Tuning a nanobody against a SinR family protein

The target is a SinR family protein from Hyphomicrobiales, possibly a single domain of it: MPLYMIGYDLHPSEGEKYGDLYTALEAIGSGGYWDCLDSTWLVITEKTPTQIRDELERYLKEGDRLLVMRYGEGAAWHGFKDDCQTWLEDNLNVQKP

The starting nanobody, numbered sequentially along its chain, is: QVQLQESGGGLVQAGGSLRLSCAASGIDISDYHNAWYRQTPGKQRERIAIILRRNITVYVDSVKGRFTISRDDAKNTMYLQMNSLIPEDTAVYYCNLQSMSSPAGDQFWGRGTQVTVSS

The predicted pose of the binder on its target:
């Protein structure tokens, strides 16, 4: 099942304005999701990048940005702990001890 | 050991208000998505409010504008302010902590508190 990195730049004047976006991200991640960065989710889904973009863009405002990129291989990270770190170790190929 | 303890439930007349509290021990609620669920007999438990990262709150339509989820990180406690209650709000209410990553993440539940709204 494909894994995607979804990055965004949002203009949150009121946090609840983007509640529907975050609900959609959670739903897209039917195979799993990772919400441990301020502007990035990882999601596991059978959807294509185009389907993901189309589903999310309806919740974006003027000036917002979105990038959907399929994870191939090659990852490194710093500063995560607990479930946030464990998820990366379990799902990304380059975390081998 | 992780414990979540709800309080503040009870009987209230329609149009009234209640404030539910969920005190956590053995876990830091700021590391998790904080949520309230409710369940009526014979139905599946429903998530009605959640606090995501950056204090973003999301509500189901049936409670939006009437209920407010909040948390106090210093007291390690989350809250649900319930206003303008109607008989359809009668249910067992559960607090929940869920990992910010899923499905591999941990999930913790309170024991539940009964809310009964009389007409």
């Amino acid at each position: 099942m494909p894994l995607y990195m979804i990055g965004y730049d949002l203009h949150p004047s009121e946090g609840e304005k983007y509640g529907d976006l975050y609900t959609a991200l959670e739903a897209i991640g039917s195979g799993g999701y990772w919400d441990c960065l301020d502007s990035t989710w990882l999601v596991i889904t059978e959807k294509t990048p185009t389907q993901i973009r189309d589903e999310l863009e309806r919740y974006l405002k003027e000036g917002d940005r979105l990038l959907v990129m399929r994870y191939g291989e090659g990852a490194a990270w710093h500063g995560f702990k607990d479930d946030c770190q464990t998820w990366l170790e379990d799902n990304l190929n380059v975390q081998k001890p | 050991q992780v414990q979540l303890q709800e309080s503040g439930g009870g009987l209230v007349q329609a149009g009234g208000s209640l404030r539910l509290s969920c005190a956590a021990s053995g876990i830091d609620i700021s590391d998790y998505h904080n949520a309230w669920y409710r369940q009526t007999p014979g139905k599946q438990r429903e998530r009605i409010a959640i606090i995501l990262r950056r204090n973003i709150t999301v509500y189901v339509d049936s409670v939006k504008g009437r209920f407010t989820i909040s948390r106090d990180d210093a007291k390690n406690t989350m809250y649900l302010q319930m206003n303008s209650l109607i008989p359809e709000d009668t249910a067992v209410y559960y607090c929940n902590l869920q990992s910010m990553s899923s499905p591999a993440g941990d999930q913790f539940w309170g024991r539940g508190t009964q809310v009964t709204v009389s007409s």

The structures and binding effects described here are all computed predictions, not experimental findings.

The first design makes the mutation L52I in the binder's CDR2, where the leucine rests against Y22 on a target helix. L52I is predicted to loosen the binder's hold on the target, so the starting sequence remains the working design. The model cannot place the variant reliably, but isoleucine branches closer to the backbone and may meet the tyrosine ring less comfortably.

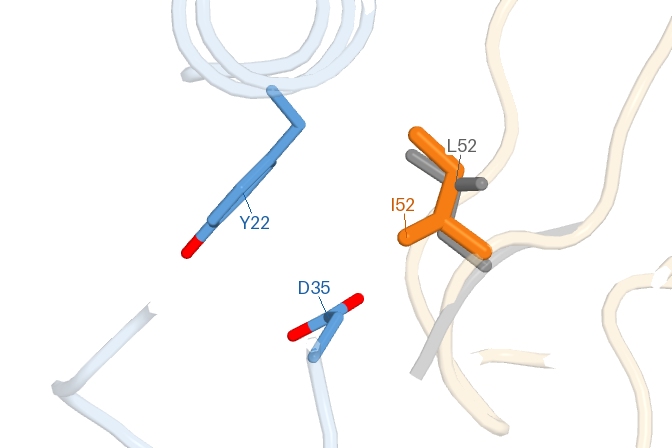
L52I near target Y22 and D35, with the old side chain in gray, the new one in orange and target residues in blue. In every panel, a dashed line is a polar contact in that particular model; a bond that most other predictions lack is treated as absent in the text.

In CDR3, S99L replaces a serine that sits against the target's D83 and hydrogen-bonds to it. When it is introduced into the working design, predicted binding is greatly weakened, and S99 stays. No dependable pose emerges. Leucine has no hydroxyl to offer, and probably crowds the carboxylate with a greasy group.

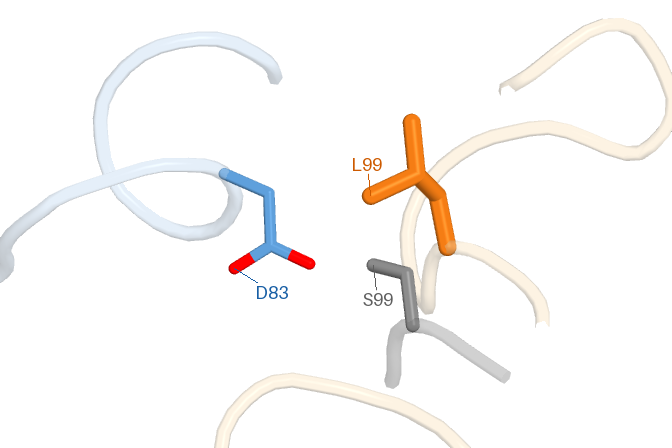
S99L beside target D83.

R53K/S101D changes two loops at once. In CDR2, R53 lies along target loop residues D35, C36 and L37 and forms a salt bridge with D38. In CDR3, S101 nestles against the target's W34 and W87 and hydrogen-bonds to the backbone of D83. Predicted affinity for the double variant goes down sharply, and the pair is dropped. With the pose uncertain, this design cannot tell us which mutation is responsible.

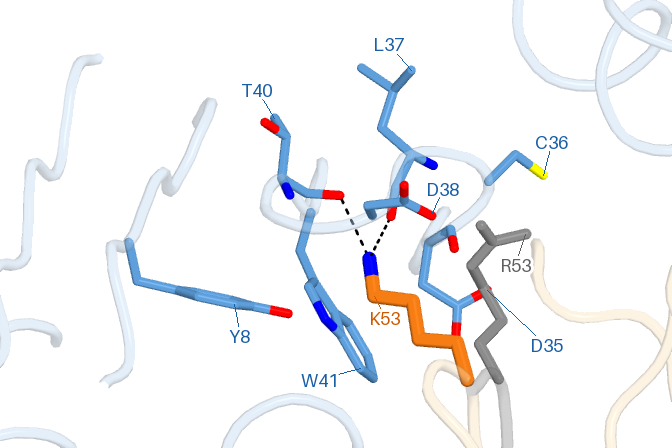
R53K with target D35, C36, L37, D38 and their neighbors.

The next design takes S101D alone, replacing the serine beside the two target tryptophans while keeping R53. This variant is expected to lose much of its affinity and is set aside. Its pose is also unresolved, but a negative charge plausibly fits poorly between aromatic rings and the acidic D83. S101D could thus explain the previous result by itself, leaving the effect of R53K unknown.

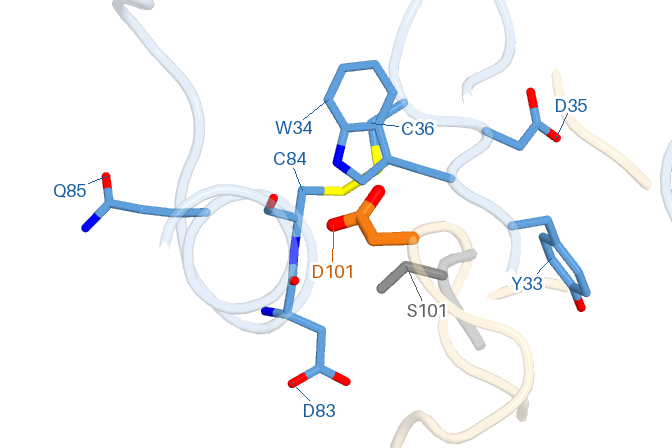
S101D laid onto the earlier design's pose, with target W34, D35, D83 and nearby residues.

S101M puts a long, uncharged side chain at the same spot by target W34 and W87. Modelled binding worsens, though less than with aspartate, and the serine is retained. The model settles on no clear pose. Methionine usually suits aromatic neighbors, so the result suggests that room is limited here.

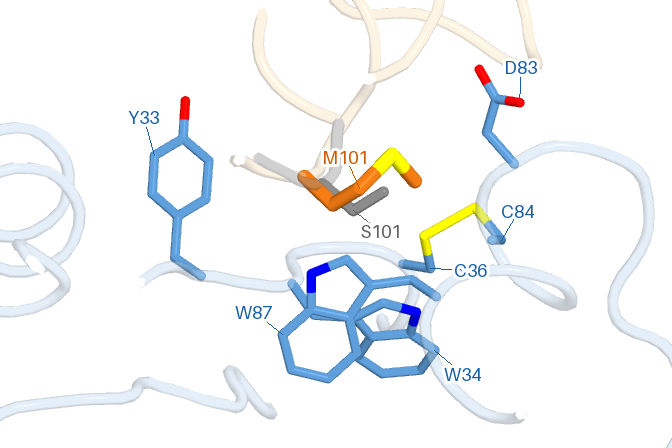
S101M among target W34, D83, C84 and W87.

L52F swaps the CDR2 leucine touching target Y22 for an aromatic residue. Relative to the working design, it is predicted to bind far better, and it becomes the new working design. F52 keeps the contact with Y22 and also reaches the target's E26 and W41. A broad, flat ring likely covers this partly aromatic patch as neither leucine nor isoleucine can.

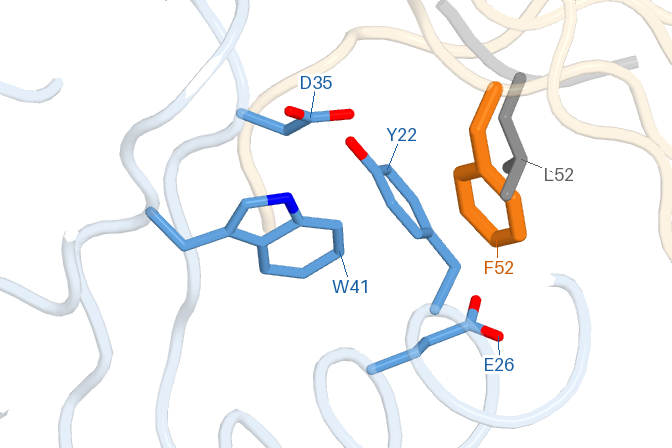
L52F with target Y22, E26, D35 and W41.

On this background, R54Y replaces a CDR2 arginine that leans on target D38. It leaves the predicted hold looser and is not kept. Y54 still touches D38 and hydrogen-bonds to its backbone, and the binder's R53 now packs against D38 too. The contacts look no poorer, so the cost may lie in removing a positive charge beside an acidic loop.

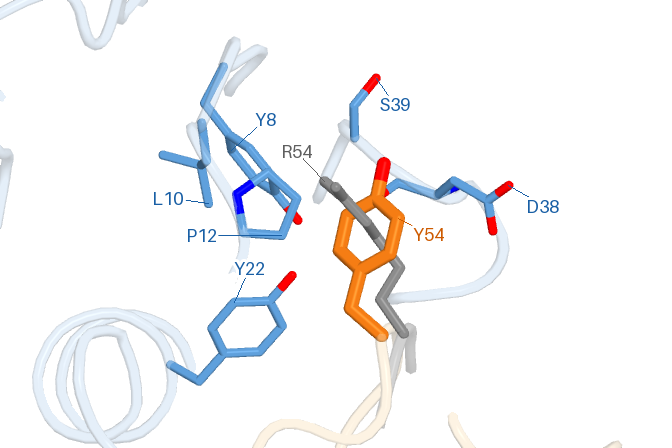
R54Y near target D38, S39 and surrounding residues.

R53Y alters the neighboring arginine, which runs along target D35 to L37 and pairs with D38. With tyrosine introduced here, computed binding is much weaker, so R53 remains. The binder adopts a different pose, in which Y53 touches target Y22, E26, Y33, D35 and W41, hydrogen-bonding to E26 and, through its backbone, to D35. These new contacts apparently cannot replace the salt bridge.

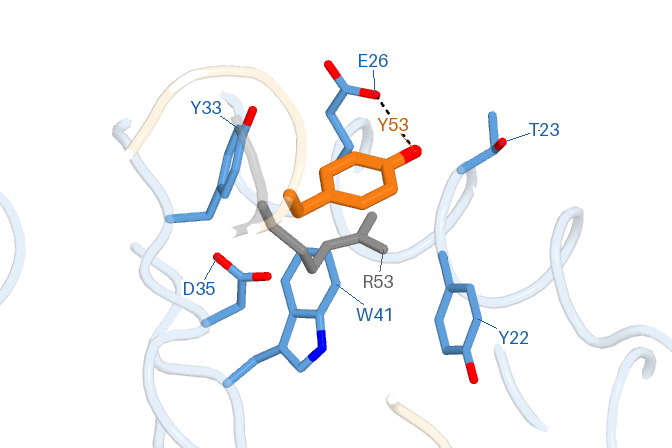
R53Y with target Y22, E26, Y33, D35 and W41, the old binder laid onto the new pose.

R53A trims the same arginine on the target's acidic loop to a methyl group. Predicted affinity falls steeply, and the working design is unchanged. The pose shifts again, with A53 against target Y33 and D35 and its backbone bonded to D35. Since a small residue also fares badly, tyrosine's bulk is unlikely to be the whole explanation.

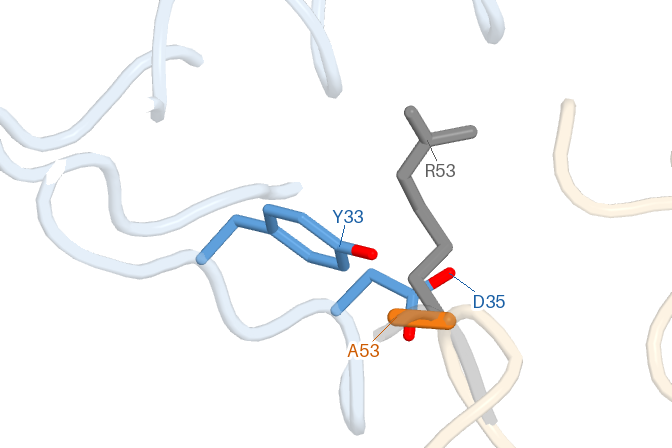
R53A with target Y33 and D35, the old binder laid onto the new pose.

R53F offers a ring without a hydroxyl in place of the arginine paired with target D38. The variant suffers a large loss of predicted affinity and is discarded. In an altered pose, F53 meets target Y22, E26, Y33 and W41 and makes the backbone bond to D35. All three neutral replacements lose the D38 salt bridge and move the binder, suggesting that R53 anchors its orientation.

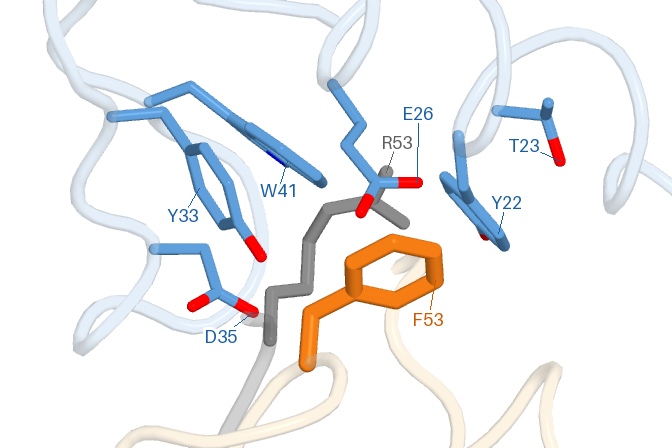
R53F with target Y22, E26, Y33, D35 and W41, the old binder laid onto the new pose.

Back in CDR3, D106S replaces an aspartate whose backbone hydrogen-bonds to target D83 and whose charge lies close to that same acid. Predicted binding improves, and D106S joins L52F in the working design. S106 preserves the backbone bond and adds a side-chain hydrogen bond to D83, although the binder's F52 loses touch with target W41. The gain likely comes from turning a repulsion into a favorable polar contact.

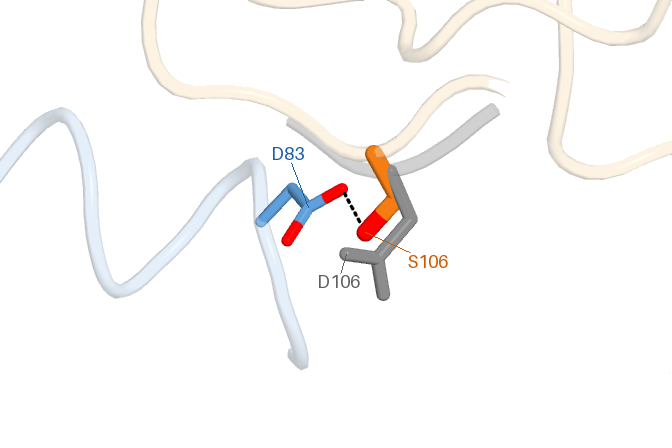
D106S beside target D83.

R54K exchanges one basic residue for another in CDR2. The arginine now rests on target D38 and hydrogen-bonds to its backbone and to S39. Compared with the working design, the variant is expected to bind about the same, so R54 stays. K54 trades those hydrogen bonds for a salt bridge with D38, and the binder's F52 regains target W41. Taken with R54Y, this suggests that positive charge matters more here than exact shape.

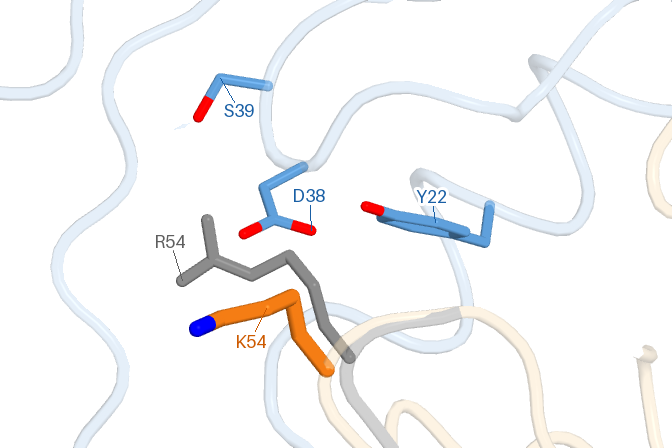
R54K with target Y22, D38 and S39.

In CDR1, D31N neutralizes an aspartate that forms a salt bridge with target K81 in the working design. The modelled hold becomes looser, and the mutation is left out. N31 finds no lasting partner, and the binder's R53 slips away from target D35 and L37. Either loss could contribute.

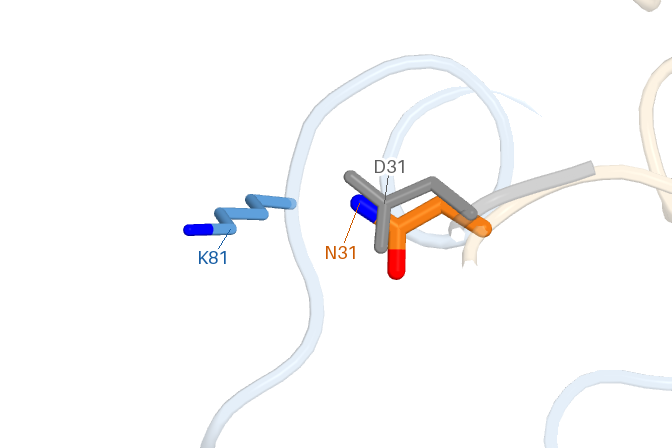
D31N near target K81.

S101D is now tested alongside F52 and S106, where the serine still touches target W34, W87 and the backbone of D83. When it is introduced, predicted binding is again severely weakened, and it is not adopted. No trustworthy pose is found. Removing the binder's negative charge at 106 does not seem to make one at 101 tolerable.

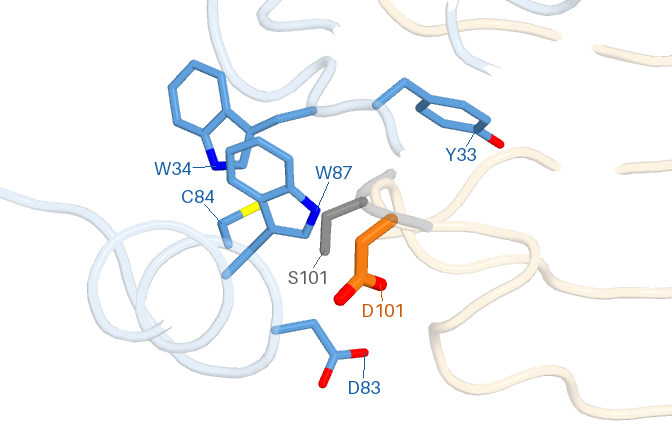
S101D laid onto the earlier design's pose, with target Y33, W34, D83, C84 and W87.

I56V shortens a CDR2 isoleucine that spans target Y18 and Y22. Computed affinity goes down, so I56 is kept. V56 reaches only Y22, and the binder's D31 moves near the like-charged target D82. Isoleucine's extra carbon probably lets it bridge both rings.

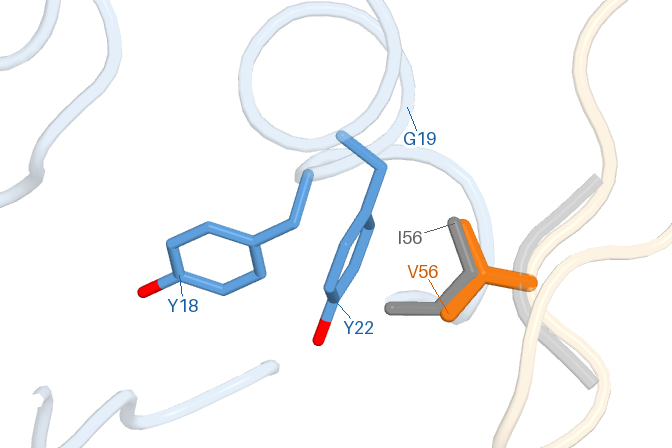
I56V with target Y18, G19 and Y22.

V58A/S101A shrinks two side chains: the CDR2 valine over target G19, and the CDR3 serine against target W34, W87 and the D83 backbone. The variant gains predicted affinity and becomes the working design. A58 still covers G19, while A101 lies against D83 and W87. The binder's F52 adds target T23, and its R53 gains Y22 and a bond to the D35 backbone while giving up packing on D35 and C36. Binder D31 loses its salt bridge to K81, so that pair appears dispensable. Smaller side chains may let the binder settle closer, but neither mutation is tested alone, so neither can take the credit.

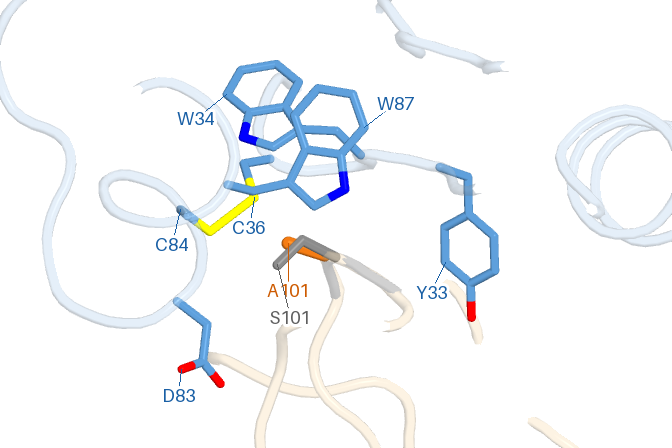
S101A among target W34, D83, C84 and W87.

The best design overall carries L52F/V58A/S101A/D106S. It has a confidently modelled interface and is predicted to bind far better than the start: QVQLQESGGGLVQAGGSLRLSCAASGIDISDYHNAWYRQTPGKQRERIAIIFRRNITAYVDSVKGRFTISRDDAKNTMYLQMNSLIPEDTAVYYCNLQSMASPAGSQFWGRGTQVTVSS

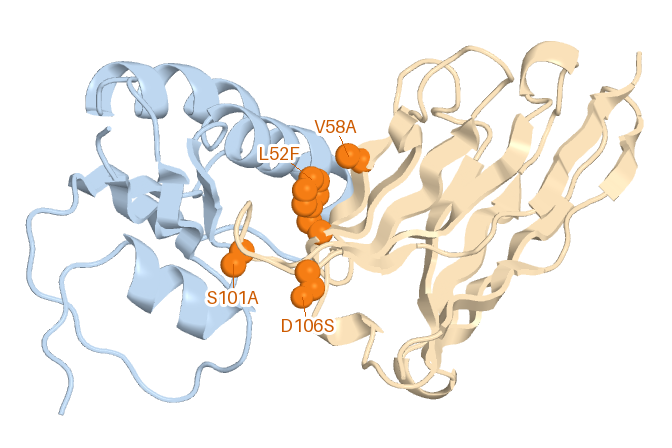
The final complex, with the target in pale blue, the binder in pale orange and the side chains that differ from the start as orange spheres.

For this target, the predictions favor hydrophobic cover on the helix bearing Y18 and Y22, with phenylalanine at binder position 52 and isoleucine at 56. Against the acidic loop from D35 to D38, they favor arginine at 53 and either arginine or lysine at 54. Around target D83 and W87, they favor small, uncharged CDR3 residues: serine at 99 and 106 for hydrogen bonding, and alanine at 101, supported only in combination with alanine at 58. The binder's H33 with target D35, its R47 with target E26, and its backbone bonds from M100 and S102 to target D35 and Y33 are present at both start and finish, but untested. The models argue against acidic side chains at 101 or 106, bulk at 99 or 101, isoleucine at 52, valine at 56, asparagine at 31, and loss of positive charge at 53 or 54.